The starting design is an antibody Fv that sits against a strand, a helix and the neighbouring loops of Ferredoxin-4 from Rhodobacter capsulatus.

Target: MDKATLTFTDVSITVNVPTGTRIIEMSEKVGSGITYGCREGECGTCMTHILEGSENLSEPTALEMRVLEENLGGKDDRLACQCRVLGGAVKVRPA

Starting design: VH: QVQLVQSGAEVKKPGASVKVSCKASGYTFTIGAIHWVRQAPGQGLEWMGYIVVGIGEANYHQNFKDRVTMTRDTSISTAYMELSRLRSDDTAVYYCARFIPGPDGLGAFDPWGQGTTVTVSS VL: DIVMSQSPSSLSASVGDRVTITCKSSQSLLFDEKGRQALAWYQQKPGKSPKLLIYWASTRASGVPDRFSGSGSGTDFTLTISSLQPEDFATYYCQQSLEGTTFGQGTKLEIK

Predicted starting complex, target first:
Amino acid sequence: MDKATLTFTDVSITVNVPTGTRIIEMSEKVGSGITYGCREGECGTCMTHILEGSENLSEPTALEMRVLEENLGGKDDRLACQCRVLGGAVKVRPA
Amino acid sequence: QVQLVQSGAEVKKPGASVKVSCKASGYTFTIGAIHWVRQAPGQGLEWMGYIVVGIGEANYHQNFKDRVTMTRDTSISTAYMELSRLRSDDTAVYYCARFIPGPDGLGAFDPWGQGTTVTVSS
Amino acid sequence: DIVMSQSPSSLSASVGDRVTITCKSSQSLLFDEKGRQALAWYQQKPGKSPKLLIYWASTRASGVPDRFSGSGSGTDFTLTISSLQPEDFATYYCQQSLEGTTFGQGTKLEIK
């Protein structure tokens, strides 16, 4: 499976993306409010709430988990600049 | 000033196709989507779909999926909607509209194009 | 699709009247934990394209007079015109944006 769907509910847009696409790559194109500061997963600016399809996402690294904790992220939050869509359907909004 | 300017009125026979253009200005055309909405005489607004401009991917309402094609030409900041196999009940004003981008705009349309009247008659 | 139902379909009122138009969705339009609702209202005058009045259920768009207000949450929403003016003759539409886009069927307001 080389395609997945990614929905940004803050702009009500769904796109088909190649597997491995980072959420931030599509956020800019669709005009979503999910944005970034560093793109390296160090600052937490791209914190994203996962509404559906968390099982279809790449596993967080130790760095991502630390940055999420430091920025008070909940269990359904990821960093859009580090998080990749691996298949199926994923629905997100800004945290 | 953000503007959407549409092509002029069309008169078509049943079975023909129509292609309506929507030229955008005043913002970064390749960010976000252009939506298409039609309105038959005396009727309400009917959402047809959108195209994500920077990607070129369209999403269509099921009622139009088999007959509509939405495209764009980024070099001239223009979106297009083509409806094929026209029927008399496709007579309507066709609007393009822009979703306000980012978290402040949450799926609201501003601005709208001025509308393009398409008349389908035998 | 989320179904949007407006009532009434039409009404007549006098200048100065308070007018209320309702919009009901088939499912909640709650967007986030801040309580924001994915609901907009439009005004359309004959021969013109729709004009945005209200978004987020209750936020007036730029340039919209204070007599227009929106309220509601979940599945039940209202647009209120507190003191009707002659220029308010129009058809009004609600629109959800939580899942795709759906418009209500419209409410035609006639002014004597």

All structures and binding changes here are computed predictions, not laboratory measurements. Binder residues carry HC (heavy chain) or LC (light chain), and unlabelled residues are the target's. Numbering is sequential along each chain.

HC Tyr50, HC Asn59 and HC Glu57 hydrogen-bond to the strand's backbone at Thr14 and Asn16, while HC Val52 and HC Ile55 cover Val15. HC Phe99 rests against Val11 and Ser12, and LC Phe31 against Thr9, Asp10 and Arg93.

## Design 1

Is HC p.Glu57Asp + LC p.Ser97Gly a gain-of-affinity change? No, predicted affinity falls sharply. HC Asp57 keeps the hydrogen bonds to Asn16, but both it and HC Ile55 lose Val15. LC Gly97 still bonds to Ser12 through its backbone. Aspartate's shorter reach may be the problem, though neither mutation is tested alone.

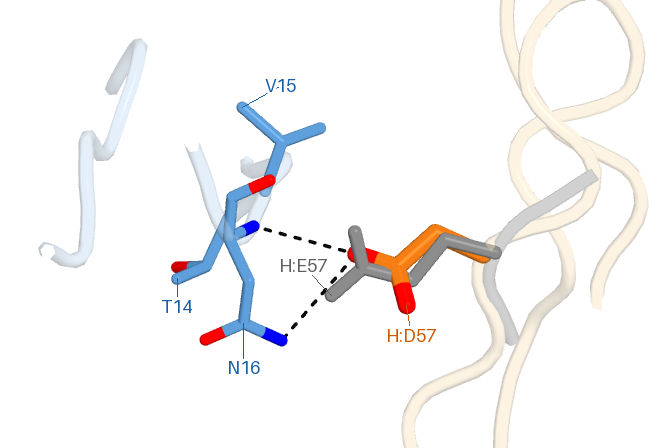
HC p.Glu57Asp near Thr14, Val15 and Asn16, with the old side chain gray, the new one orange and target residues blue. Only one of the repeated predictions is pictured each time, with dashes for its possible hydrogen bonds; the text counts only contacts that most of the models share.

## Design 2

Does HC p.Gly54Ala + HC p.Gly107Ala + LC p.Phe31Tyr weaken or strengthen the association? It slightly strengthens the predicted association and becomes the working design. HC Ala54 takes over from HC Ile55 against Lys29, whose long hydrocarbon stem plausibly suits a methyl group. LC Tyr31 keeps the old ring's contacts, and HC Ala107 has no steady partner.

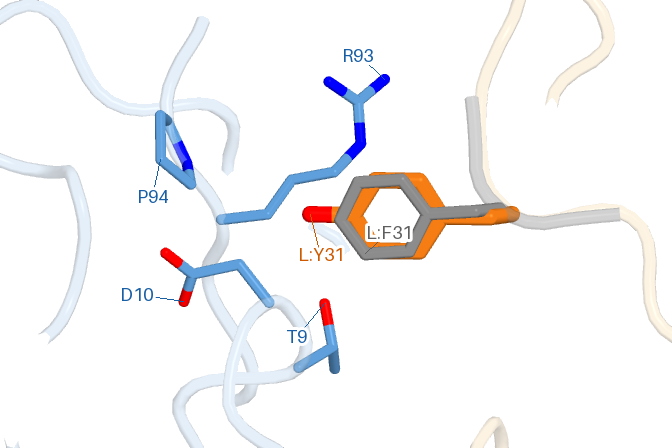
LC p.Phe31Tyr beside Thr9, Asp10 and Arg93.

## Design 3

Can HC p.Tyr50Thr + HC p.Glu57Leu + LC p.Ser97His out-bind the working design? No, it is predicted to fall far short. Its pose is too uncertain to read. Threonine lacks the ring that covered Ile13, and leucine's side chain cannot hydrogen-bond to Asn16, so the hold on the strand probably suffers.

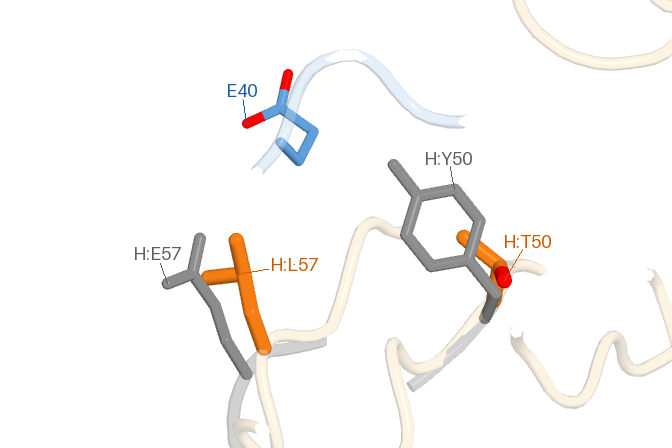
HC p.Tyr50Thr + HC p.Glu57Leu with target Glu40, the old binder laid onto the new pose.

## Design 4

Does HC p.Tyr50Asn + LC p.Gly100Asn bind more tightly than the working design? No, much less tightly in the prediction. HC Asn50 only grazes Ile13 and loses the bond to the Thr14 backbone, while LC position 100 stays marginal at Ser12. Asparagine is probably too short to replace a tyrosine that both packs and hydrogen-bonds.

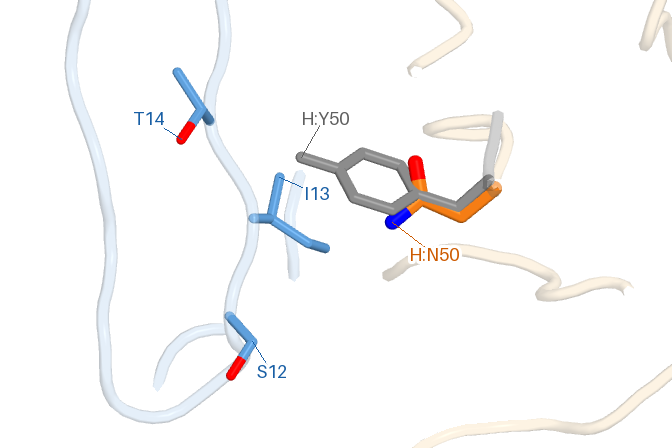
HC p.Tyr50Asn beside Ser12, Ile13 and Thr14.

## Design 5

Does HC p.Glu57Asp + LC p.Tyr31Phe raise affinity? No, it reduces predicted affinity. HC Asp57 again holds Asn16 and lets go of Val15, while LC Phe31 keeps the same neighbours. A second setback with aspartate suggests that length matters, although the missing tyrosine hydroxyl may contribute.

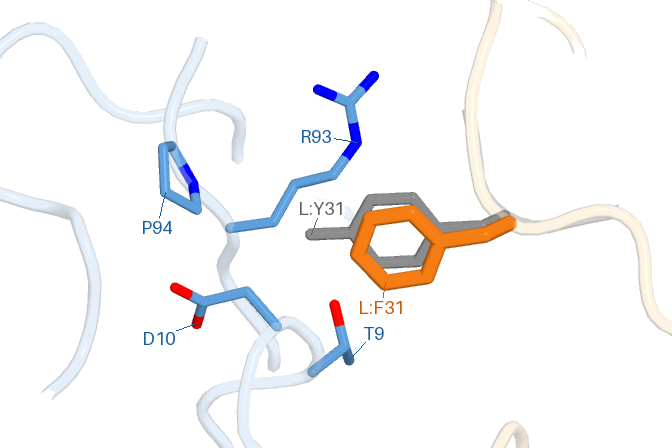
LC p.Tyr31Phe beside Thr9, Asp10 and Arg93.

## Design 6

Does HC p.Val52Ile + HC p.Phe99Gln + LC p.Asp32Tyr + LC p.Ser97Leu weaken or strengthen binding? Neither, as modelled, so the working design stays. HC Ile52 fits more closely against Ile13 and Val15, and HC Gln99 trades ring packing for a bond to the Val11 backbone. LC Tyr32 leans on Arg93, but LC Glu33 loses its salt bridge there, and LC Leu97 loses the Ser12 bond. Gains and losses may cancel.

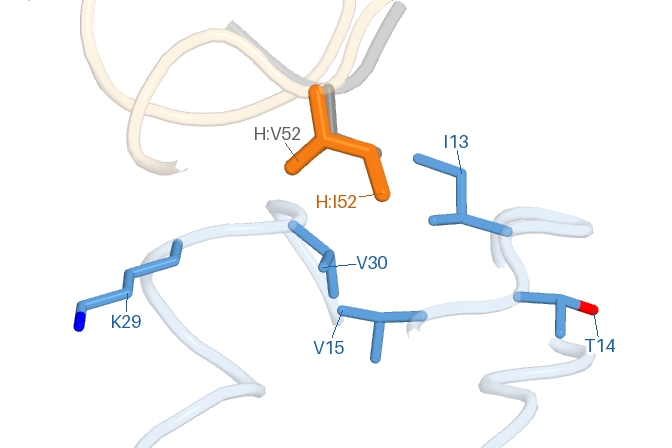
HC p.Val52Ile among Ile13, Val15, Lys29 and Val30.

## Design 7

Can HC p.Ala54Gly + HC p.Phe99His + HC p.Gly105Ser + LC p.Gln37Asn out-bind the working design? No, predicted binding falls slightly short. HC His99 and HC Ser105 gain hydrogen bonds to the backbones of Val11 and Asp10, respectively, and LC Asn37 stays off the target. HC Gly54 has no methyl to lay against Lys29, which may outweigh those gains.

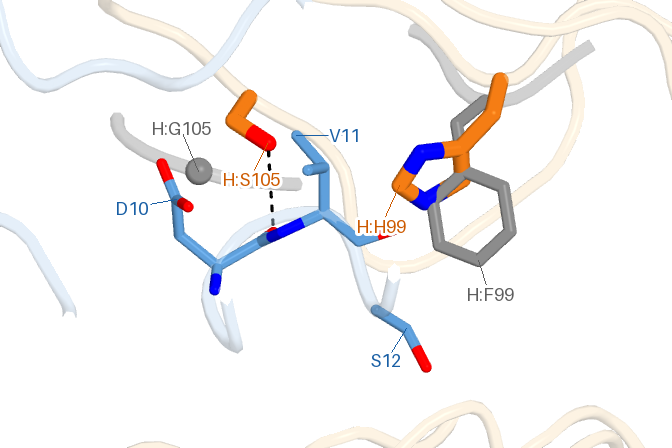
HC p.Phe99His + HC p.Gly105Ser near Asp10, Val11 and Ser12.

## Design 8

Does HC p.Gly102Lys + HC p.Pro103Glu bind more tightly than the working design? Yes, it is predicted to bind slightly more tightly, and it is carried forward. The old residues skimmed Gly33, and neither replacement has a steady contact. However, HC Ala107 now meets Val11 and forms a backbone bond with Asp10, suggesting an indirect effect through loop shape.

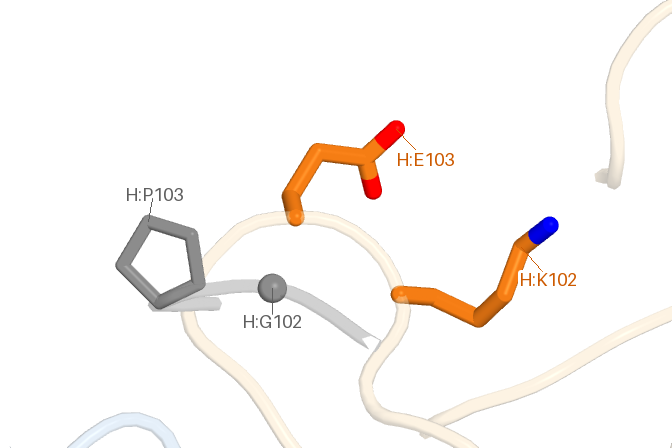
HC p.Gly102Lys + HC p.Pro103Glu, the old binder laid onto the new pose, with no target residue close enough to draw.

## Design 9

Is HC p.Ile31Thr + HC p.Ile55Val + HC p.Phe99His + LC p.Tyr31Phe a gain-of-affinity change? No, computed affinity drops. The shorter HC Val55 only brushes Val15, and LC Phe31 loses Thr9. HC His99 keeps Val11, and HC position 31 remains peripheral. Thinner packing is a plausible cause.

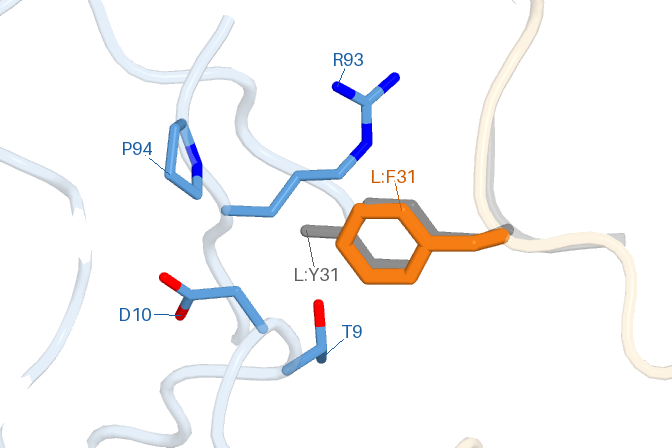
LC p.Tyr31Phe with Thr9, Asp10, Arg93 and Pro94.

## Design 10

Does HC p.Ala54Gly + HC p.Glu103Pro + HC p.Ala107Gly + LC p.Tyr31Phe weaken or strengthen the association? It weakens the modelled association. HC Gly54 loses Lys29, and HC Gly107 loses Val11 while keeping its backbone bond to Asp10. Contacts at the other mutated positions are unchanged, which suggests that the alanine methyls fill useful space.

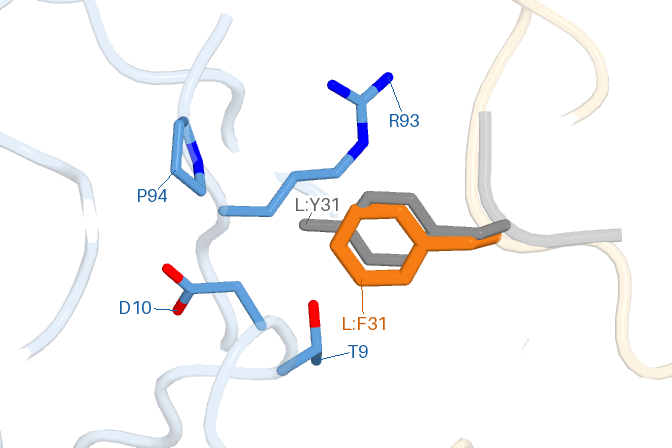
LC p.Tyr31Phe near Thr9, Asp10 and Arg93.

## Design 11

Can HC p.Phe99His + HC p.Glu103Pro + LC p.Ala57Gly + LC p.Leu98Tyr out-bind the working design? No, it ties in the prediction and is set aside. HC His99 sits more loosely on Val11, and HC Ala107 loses its Asp10 bond, perhaps offset by HC Lys102 settling against Ser32 and Gly33. The other new residues make little or no contact.

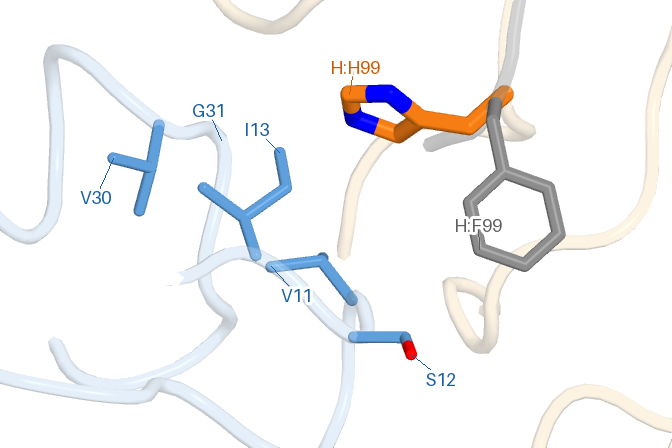
HC p.Phe99His among Val11, Ile13, Val30 and Gly31.

## Design 12

Does HC p.Glu57Gln + HC p.Lys102Gly + HC p.Asp104Arg bind more tightly than the working design? No, about as tightly by prediction, so it is not kept. HC Gln57 loses Val15 and the bond to the Asn16 side chain but still reaches the Asn16 backbone, so the negative charge seems dispensable. HC Gly102 gains a backbone bond with Gly31, and HC Arg104 finds no partner.

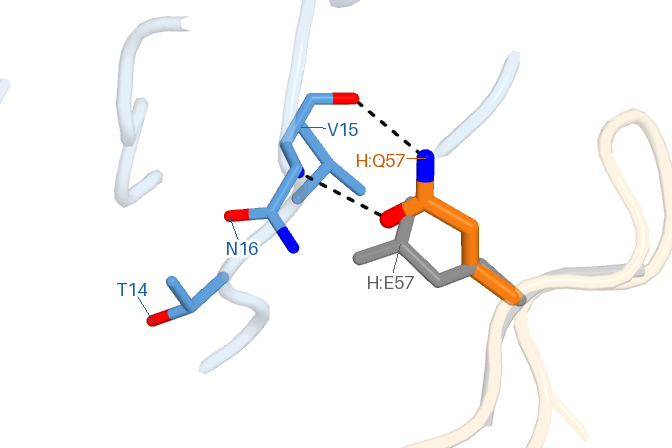
HC p.Glu57Gln beside Thr14, Val15 and Asn16.

## Design 13

Does HC p.Glu57Gln + HC p.Phe99His + LC p.Ala57Gly raise affinity? No, expected affinity is essentially unchanged, and the working design stands. HC Gln57 again holds Asn16, HC His99 shifts from Val11 to Ile13, and LC Gly57 stays clear of the target. Exchanging one hydrophobic neighbour for another may be an even trade.

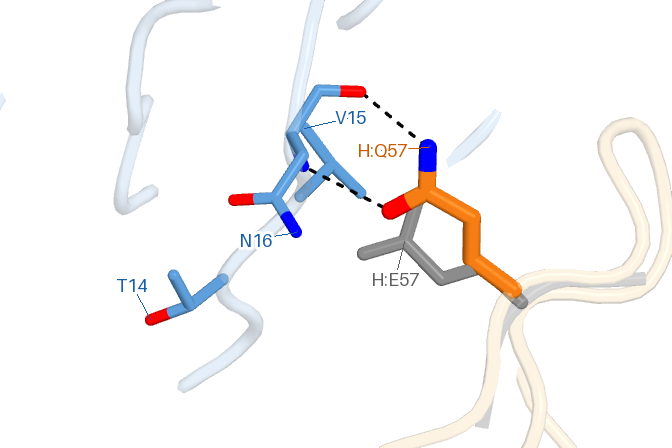
HC p.Glu57Gln near Thr14, Val15 and Asn16.

## Design 14

Does HC p.Glu57Gln + HC p.Phe99His + HC p.Lys102Gly + HC p.Gly105Ala weaken or strengthen binding? It strengthens predicted binding and becomes the working design. HC His99 now spans Val11 and Ile13 and hydrogen-bonds to the Val30 backbone, which a phenyl ring cannot do. HC Gly102 bonds with Gly31, HC Ala105 gains Ser32, and HC Gln57 keeps Asn16.

Only the alanine is new, since the other mutations all appear in earlier ties. It may help seat the loop, but the benefit could also come from the combination.

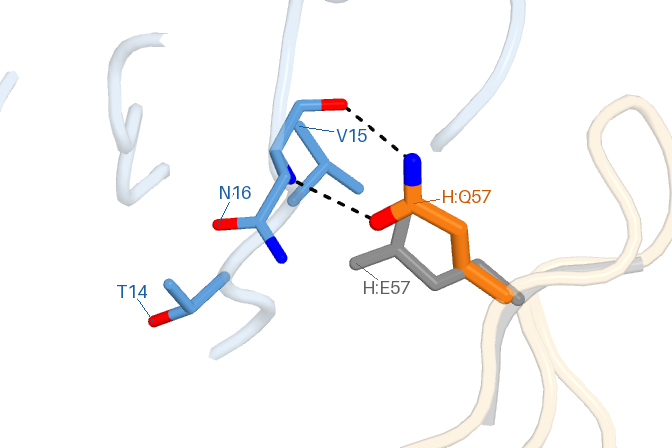
HC p.Glu57Gln with Thr14, Val15 and Asn16.

## Design 15

Can HC p.Val52His + HC p.His99Tyr + LC p.Asp32Trp + LC p.Glu33Ser out-bind the working design? No, its predicted binding is far weaker. No reliable pose emerges. HC His52 may be too large and polar for the spot beside Val15, HC Tyr99 may crowd Val11 and Ile13, and LC Ser33 has no charge to pair with Arg93.

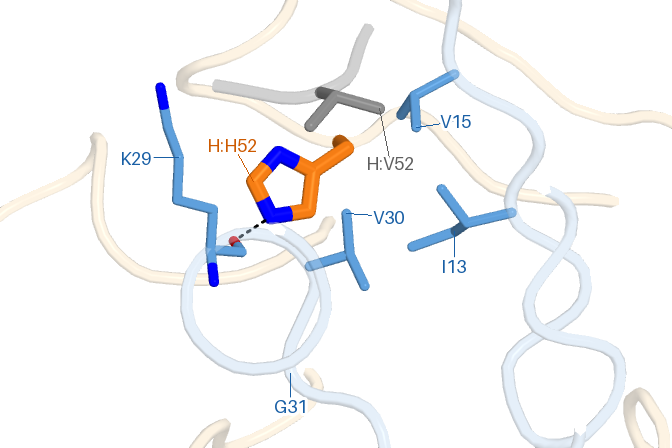
HC p.Val52His with Ile13, Val15, Lys29 and Val30.

## Design 16

Does HC p.Val53Ile + HC p.Glu103Pro + HC p.Asp104Arg + LC p.Leu98Tyr bind more tightly than the working design? No, less tightly as modelled. These positions hardly meet the target before or after, so their own contacts do not explain it. Elsewhere, HC His99 loses Ile13, HC Ala105 loses Ser32 and HC Ala107 loses its Asp10 bond, hinting at a shifted loop.

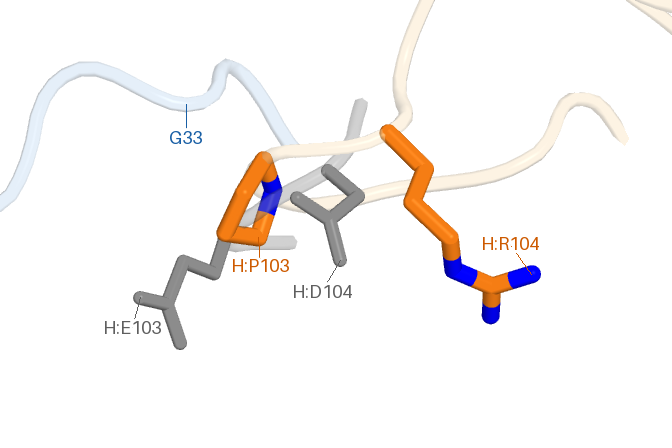
HC p.Glu103Pro + HC p.Asp104Arg near Gly33.

## Design 17

Is HC p.Tyr50Gln + HC p.Gln57Ser + HC p.Ala105Lys + LC p.Gly100His a gain-of-affinity change? No, predicted affinity drops steeply. The binder cannot be placed with confidence. The replaced residues held Ile13, Thr14, Asn16, Ser32 and Ser12, so several supports probably fail together.

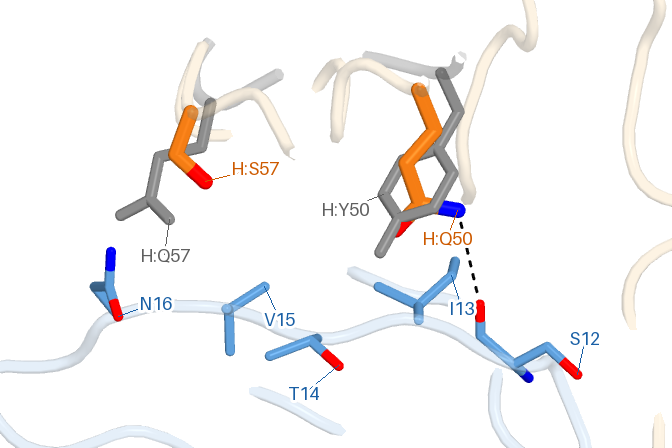
HC p.Tyr50Gln + HC p.Gln57Ser along Ser12 to Asn16.

## Design 18

Does HC p.His99Asn + HC p.Glu103Pro + HC p.Ala105Pro + LC p.Ser97Gly weaken or strengthen the association? It is predicted to do neither and is not adopted. HC Asn99 loosens from Val11, Ile13 and Val30, LC Gly97 loses the Ser12 bond, and HC Pro103 stays peripheral. The ring of HC Pro105 may compensate by reaching Asp10, Val11 and Gly33 as well as Ser32.

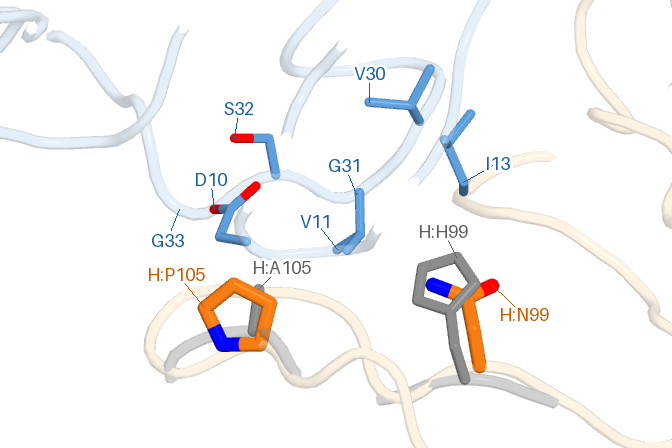
HC p.His99Asn + HC p.Ala105Pro among Asp10, Val11, Ile13, Val30 and Ser32.

## Design 19

Can HC p.Ala54Tyr + HC p.Gln57Leu + HC p.Gly102His + LC p.Glu99Tyr out-bind the working design? No, it falls far short in the prediction. HC Leu57 exchanges the Asn16 hydrogen bond for contact with Val15, and HC His102 exchanges the Gly31 bond for contact with Gly33 and Pro94. HC Tyr54 keeps Lys29, and LC Tyr99 only skims Ser12. The new packing apparently cannot replace what is lost.

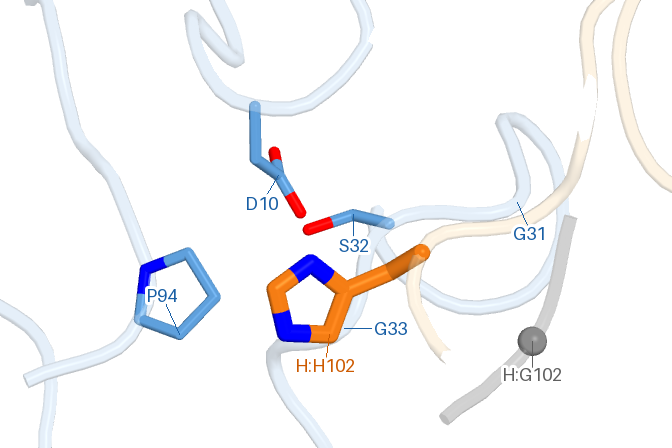
HC p.Gly102His near Gly31, Gly33 and Pro94, the old binder laid onto the new pose.

## What the target wants

The best overall is design 14, which builds on designs 2 and 8 and is predicted to bind far better than the start.

Final design: VH: QVQLVQSGAEVKKPGASVKVSCKASGYTFTIGAIHWVRQAPGQGLEWMGYIVVAIGQANYHQNFKDRVTMTRDTSISTAYMELSRLRSDDTAVYYCARHIPGEDALAAFDPWGQGTTVTVSS VL: DIVMSQSPSSLSASVGDRVTITCKSSQSLLYDEKGRQALAWYQQKPGKSPKLLIYWASTRASGVPDRFSGSGSGTDFTLTISSLQPEDFATYYCQQSLEGTTFGQGTKLEIK

Its net changes are HC p.Gly54Ala + HC p.Glu57Gln + HC p.Phe99His + HC p.Pro103Glu + HC p.Gly105Ala + HC p.Gly107Ala + LC p.Phe31Tyr.

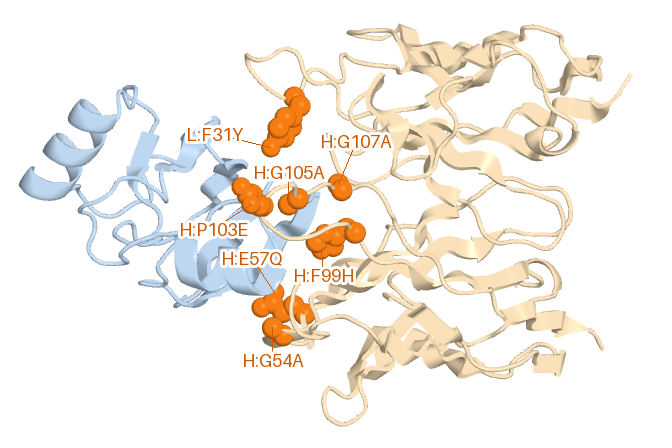
The final complex, with the target pale blue, the binder pale orange and side chains that differ from the start as orange spheres.

Because mutations come in groups, preferences at single positions are inferences. Along the target's strand, the predictions favor HC Tyr50 to cover Ile13 and bond to Thr14, a long polar glutamine or glutamate at HC 57 for Asn16, and aliphatic side chains at HC 52 and HC 55 over Val15.

Around the helix and loops, they favor compact residues: alanine at HC 54, HC 105 and HC 107, with glycine fitting at HC 102. HC 99 tolerates several side chains, and histidine can both pack and hydrogen-bond there when the surrounding loop allows. LC Tyr31 suits Thr9, Asp10 and Arg93, while LC Glu33 pairs with that arginine's charge.

The predictions disfavor removing the ring at HC 50, placing short or nonpolar side chains at HC 57, stripping the packed alanines back to glycine, and introducing several bulky rings into the interface at once.